# Mutating a minibinder against CLI_2624

Our target was the UPF0473 protein CLI_2624 from Clostridium botulinum.

Target sequence: MDNNVDTITLTDEEGKETEFEVITKLDIEDKEYVVVVPKNEEVDEAIALRIDNNDNGEEVLVPVEEDEEFNMVAEAYELLFSEE

Starting binder sequence: MSEKELYNLAKNLFEELLKQYDNDPEKAYKVLKEIAKKNVKDKEERKEVAIFLFILKMLFKRKKKQQ

In silico complex, binder last:
């Protein structure tokens, strides 16, 4: 992992920005995912996000909500640790 | 605490609570989530709990699929 801290900012429907720290990047088949943790003071769970491109080629982050896709990402995440 | 250690901890605790709650994954998940959130002392622990909860959600969804 690089020495740089990867941070992303997500904006909700009301325009509120929340910063997240990227803890893991996963490449699965042709798709890219990140697992991120909120940098706020509340205790919240980490989130799996898929990196998509819209029709203009702009990168967008989409929460992974479907169970099968979540399980696939979670399994890949688990493999990072199962041997060690 | 490393991510591997958090994974093993979440796995062991989830399995223990499943035994305690008659193999009910939703109840085990809910109870363990509440417990994990109460033991947060600083920023490092918030990050660890966030990862722990992500792992716990994974274990919960996997168990529900099997049932």
């Amino acid at each position: 992992m690089d020495n740089n801290v990867d941070t992303i900012t997500l904006t909700d429907e009301e325009g509120k920005e929340t910063e997240f720290e990227v803890i893991t990047k996963l490449d699965i088949e042709d798709k890219e995912y990140v697992v991120v943790v909120p940098k706020n003071e509340e205790v919240d769970e980490a989130i799996a996000l898929r990196i998509d491109n819209n029709d203009n080629g702009e990168e967008v982050l989409v929460p992974v909500e479907e169970d099968e896709e979540f399980n696939m990402v979670a399994e890949a995440y688990e493999l990072l640790f199962s041997e060690e | 605490m490393s991510e591997k250690e958090l994974y093993n901890l979440a796995k062991n605790l989830f399995e223990e609570l499943l035994k305690q709650y008659d193999n009910d994954p939703e109840k085990a998940y809910k109870v363990l989530k509440e417990i994990a959130k109460k033991n947060v002392k600083d920023k490092e622990e918030r990050k660890e709990v966030a990862i722990f909860l992500f792992i716990l959600k994974m274990l919960f969804k996997r168990k529900k699929k099997q049932q």

None of these binders was made or tested, so every structure and outcome here is a computed prediction.

## Y7K, V40Y and F54L

Predicted binding after Y7K, V40Y and F54L was far worse than that of the starting design. Originally, binder Y7 hydrogen-bonded to target E78, binder V40 rested on target V43, and binder F54, on helix 3, sat among the target's V35, A46, A48, F70 and Y77. The variant could not be placed reliably on the target, so contacts couldn't tell us which mutation was responsible. The starting design remained the parent sequence.

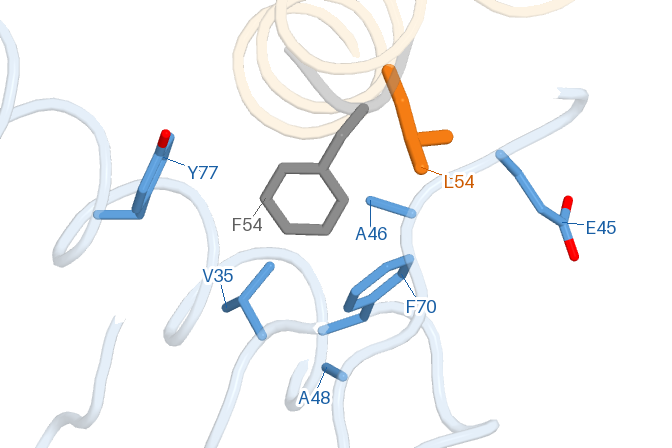
Binder mutation F54L, with the old side chain in gray, the new one in orange, and target residues including V35, F70 and Y77 in blue. The close-ups each come from a single predicted structure, whose polar contacts are dashed; some don't hold up in repeat predictions, and the text doesn't count them.

## K4R, V40A and M58V

My read on the prediction for K4R, V40A and M58V: probably a gain in affinity. On binder helix 1, R4 hydrogen-bonded to the target backbone at L80 and F81, where lysine had reached E84. Binder A40 still touched target V43, while V58 kept target A74 and exchanged E78 for Y77, plausibly a better neighbor for a nonpolar side chain. No single mutation could claim the credit, and all three entered the parent sequence.

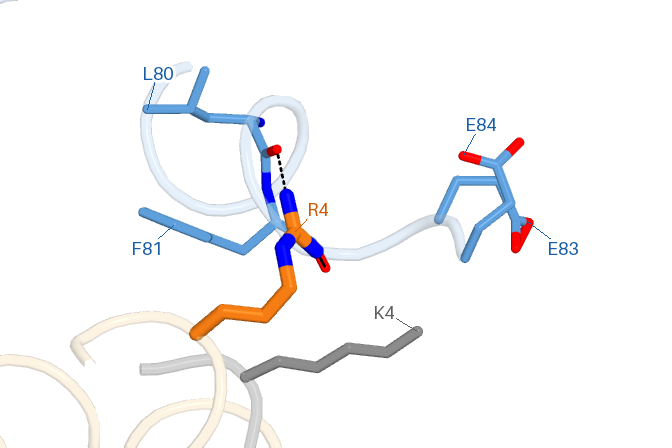
Binder mutation K4R beside target L80, F81, E83 and E84.

## R4Y, Y7N and R62N

For the R4Y, Y7N and R62N variant, the computed verdict was a severely impaired binder. Binder Y4 kept the hydrogen bond to target L80 but lost the one to F81. Binder Y7 had lain against target Y77 and F81, and binder R62 had formed a salt bridge with target E78. Both asparagines hardly reached the target, suggesting they were too short for these sites. The parent sequence stood.

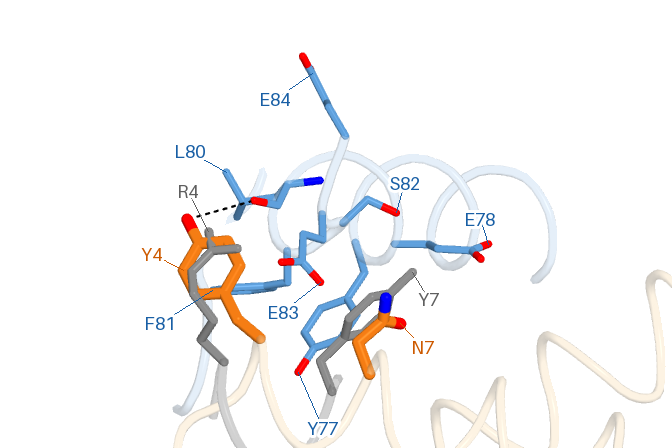
Binder mutations R4Y and Y7N near target Y77, E78, L80 and F81.

## K57R

With K57R alone, modelled binding was better than that of the parent sequence. Binder K57, on helix 3, leaned on target F70 but had lost its salt bridge to E45 when the earlier mutations were adopted. Arginine kept the packing and restored the bridge, probably because its longer reach and broad charged group could serve both partners. Binder R46 also shifted from target E41 and V43 to a salt bridge with E42. K57R was carried forward.

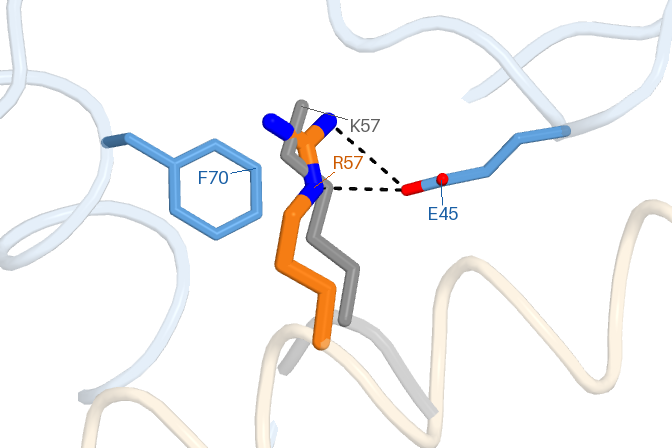
Binder mutation K57R with target E45 and F70.

## R46K

For R46K, I read the prediction as probably no real difference. Arginine and lysine at this helix 3 position both lay against target E42 and formed a salt bridge with it, so either positive side chain seemed adequate. A hydrogen bond appeared between binder N8 and target E84 without evident benefit, and the parent sequence kept R46.

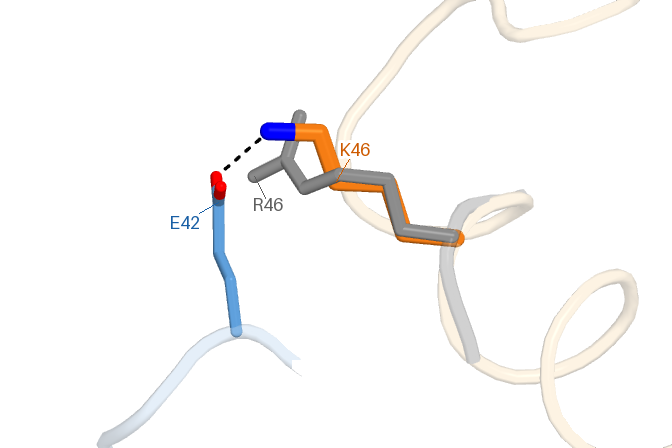
Binder mutation R46K next to target E42.

## L53D, V58G and R62Y

The predicted verdict on L53D, V58G and R62Y was a much weaker binder. Binder L53 had rested against target E45, and aspartate put a negative charge beside that acid. Glycine gave up valine's packing on target A74 and Y77, and tyrosine lost arginine's salt bridge to target E78. Repulsion, lost packing and glycine's tendency to loosen a helix could all have contributed. None of these was kept.

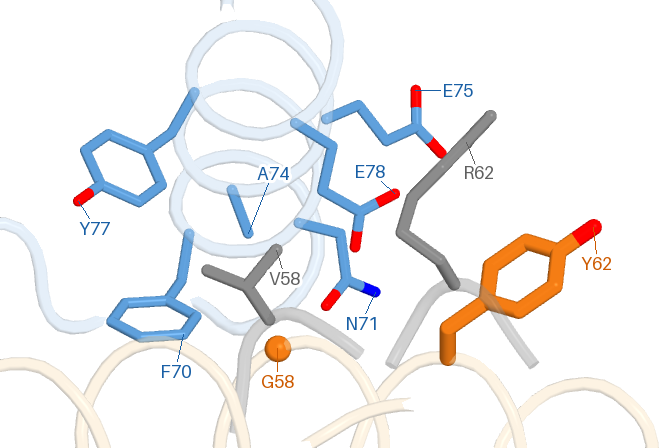
Binder mutations V58G and R62Y facing target A74, E75, Y77 and E78.

## L53E, F54W and V58Q

After L53E, F54W and V58Q, binding was expected to be worse than for the parent sequence, which stayed in place. Binder E53 again set like charges together at target E45. W54 kept phenylalanine's partners and added target A48 and V73, while Q58 kept valine's and added target F70. Touching more of the target was therefore not enough. Repulsion, crowding or a polar amide on a nonpolar surface may have outweighed it.

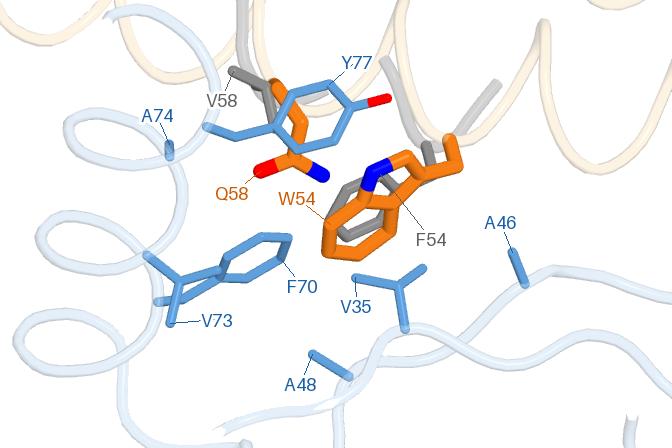
Binder mutations F54W and V58Q among target V35, F70, V73, A74 and Y77.

## K37R, L53I and R62L

My read on K37R, L53I and R62L: probably no real change in predicted affinity. On binder helix 2, R37 turned lysine's simple contact with target D44 into a salt bridge. Binder I53 touched target E45 as leucine had. Binder L62 lost arginine's salt bridge but still lay across target A74, E75 and E78. Gains and losses may have cancelled, and the variant was not adopted.

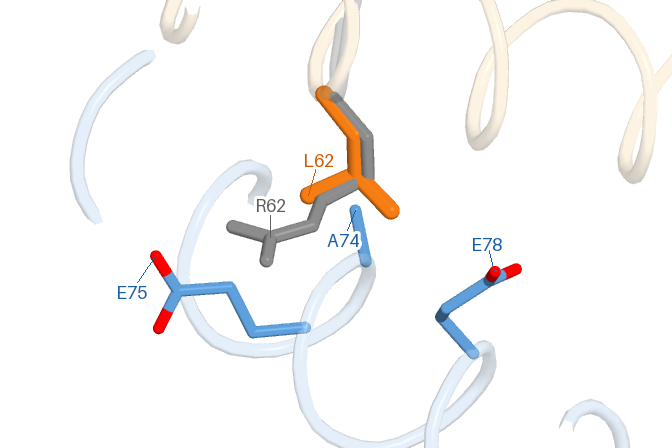
Binder mutation R62L against target A74, E75 and E78.

## E3A, Y7I and F54Y

The E3A, Y7I and F54Y variant was computed to be a greatly impaired binder. Alanine removed binder E3's hydrogen bonds to target T24 and Y77, and I7 met target E78 in place of Y77 and F81. Binder Y54 hydrogen-bonded to the backbone of target F70 but lost V35 and Y77. The whole binder also shifted, which made blame hard to assign, although all three positions had let go of target Y77. The parent sequence was unchanged.

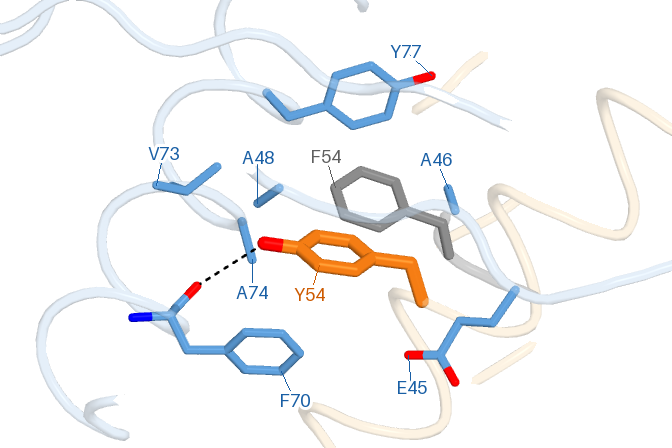
Binder mutation F54Y with target A46, A48, F70, A74 and Y77.

## R46N, A50M and L53R

Predicted binding after R46N, A50M and L53R was on par with that of the parent sequence. Binder N46 gave up the salt bridge to target E42. In exchange, M50 reached target V37 and V43 while keeping alanine's backbone hydrogen bond to target A46, and R53 stayed against target E45 and added a hydrogen bond to the D44 backbone. Perhaps the trade was even. These mutations were left behind.

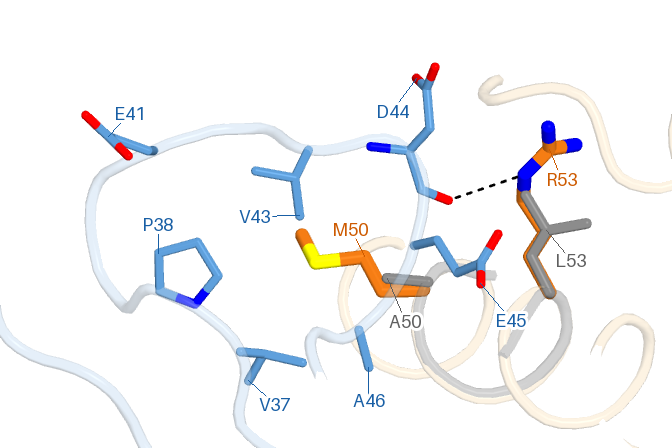
Binder mutations A50M and L53R near target V37, V43, D44, E45 and A46.

## I51Y, F54L and R62H

I read the prediction for I51Y, F54L and R62H as probably a large loss in affinity. In the parent sequence, I51 touched target I23, F54 occupied the hydrophobic patch around target F70, and R62 paired with target E78. No trustworthy arrangement emerged for the variant, leaving no new contacts to explain the result. The earlier variant containing F54L had behaved likewise, which cast suspicion on that mutation. Nothing was carried forward.

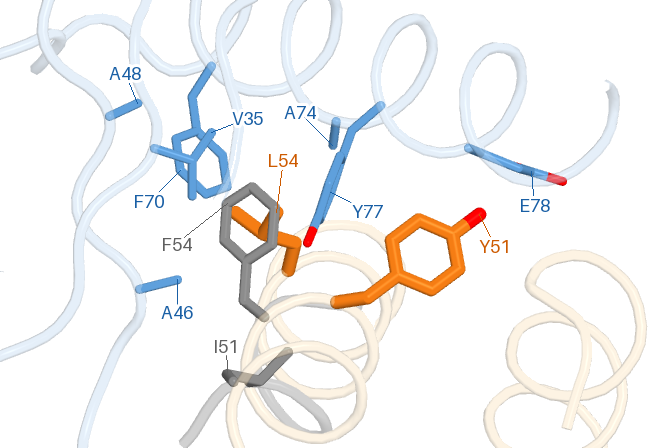
Binder mutations F54L and I51Y with target V35, A46, F70 and Y77.

## K37R, L59F and R62L

For K37R, L59F and R62L, the modelled verdict was an improved binder, and it became the parent sequence. Binder R37 again gained a salt bridge to target D44, L62 kept arginine's packing without its charge, and binder K65 picked up a salt bridge to target E75.

Recall that K37R and R62L had made no real difference alongside L53I. That pointed to adding F59, retaining L53, or both. Yet F59 only grazed target E78, like the leucine before it, so its contacts didn't explain the gain.

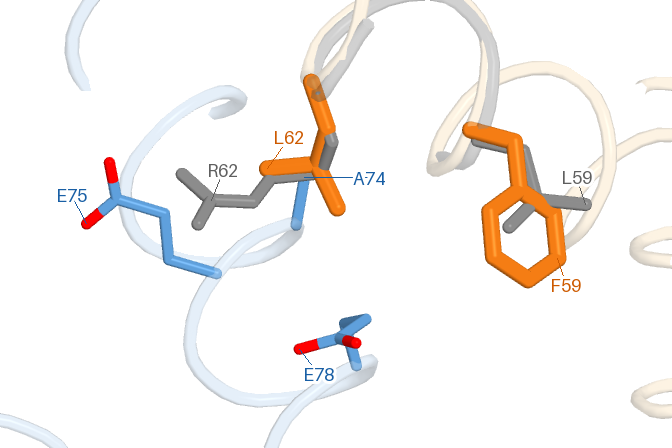
Binder mutations R62L and L59F beside target A74, E75 and E78.

## R4N, Y7W and F54L

Computed binding after R4N, Y7W and F54L fell far below that of the parent sequence. Binder N4 lost arginine's hydrogen bond to the backbone of target F81, while W7 kept tyrosine's partners and added target E78. Binder L54 still met target V35, A46 and F70 but no longer Y77, suggesting leucine was too small to span the patch. Salt bridges to target E42 and D44 also disappeared. The variant was dropped.

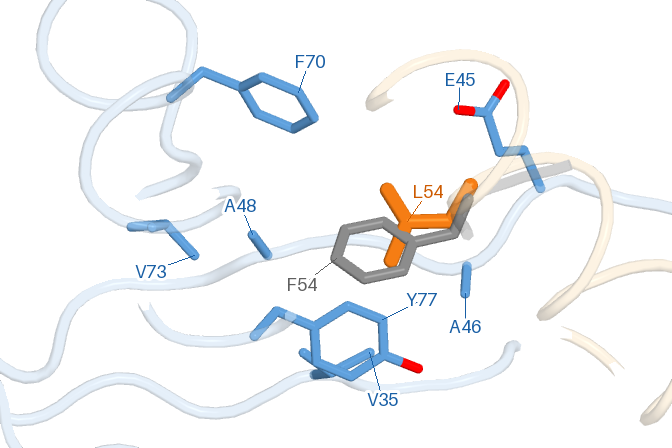
Binder mutation F54L among target V35, A46, F70 and Y77.

## R57H

My read on R57H: probably no real difference in expected affinity. Histidine replaced arginine's salt bridge to target E45 with a hydrogen bond and packed against both E45 and F70. A full positive charge thus seemed unnecessary here, provided the side chain engaged both partners. The parent sequence retained R57.

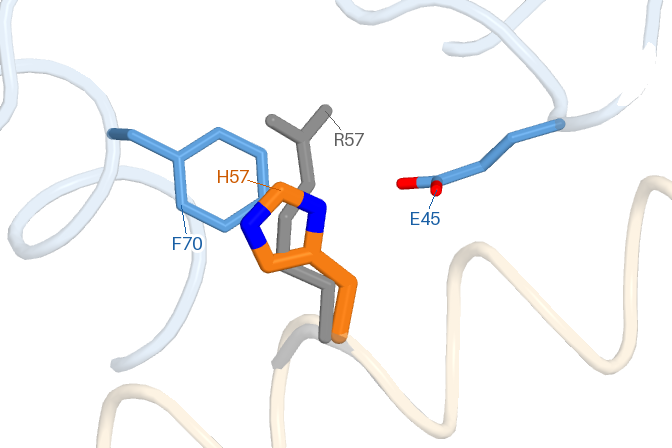
Binder mutation R57H alongside target E45 and F70.

## L62H

The predicted verdict on L62H was an equivalent binder. Leucine had covered target A74, E75 and E78, whereas histidine concentrated on E78 and hydrogen-bonded to it. Binder K65 also lost its salt bridge to target E75. The new polar contact may have offset those losses, and L62 stayed.

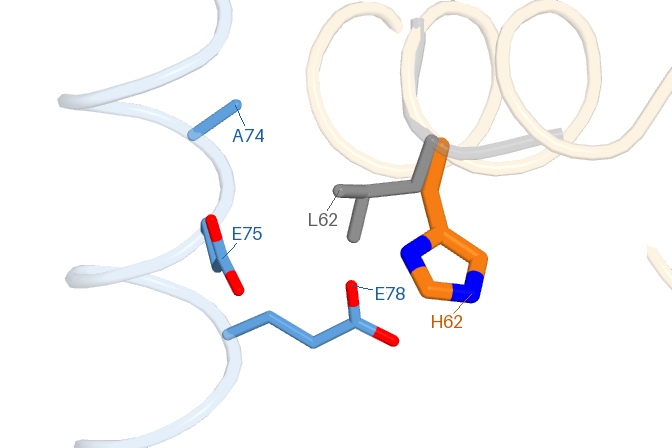
Binder mutation L62H near target A74, E75 and E78.

## The final design and what this target wants

The best design carried K4R, K37R, V40A, K57R, M58V, L59F and R62L. It was predicted to bind far better than the starting design, with a confidently modelled interface.

Final sequence: MSERELYNLAKNLFEELLKQYDNDPEKAYKVLKEIARKNAKDKEERKEVAIFLFILRVFFKLKKKQQ

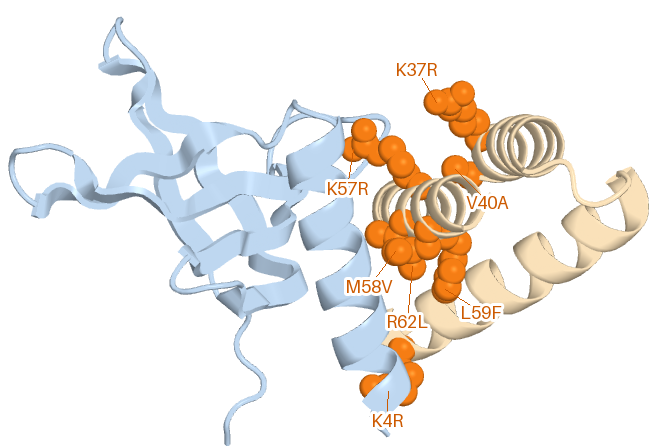
The final complex, with the target in pale blue, the binder in pale orange, and side chains that differ from the start as orange spheres.

So what did the predictions favor? At the center, they favored nonpolar side chains on binder helix 3: phenylalanine at 54 spanning target V35, A46, F70 and Y77, flanked by I51, I55 and V58. On helix 1, they favored E3 hydrogen-bonding to target T24 and Y77, R4 reaching the target backbone at F81, and Y7 lying against target Y77 and F81.

Around that center, the favored design answered the target's acids with positive charges: binder R37, R46, K47, R57, K61 and K65 paired with target D44, E42, E21, E45, D67 and E75, respectively. This rim had some latitude, since lysine served at 46, histidine at 57, and leucine or histidine at 62.

The warnings all came from combined mutations, so each was tentative. The predictions favored avoiding an acid at binder position 53, beside target E45, and glycine at 58. Above all, they favored leaving binder Y7 and F54 in place, because every variant that replaced either was predicted to bind worse.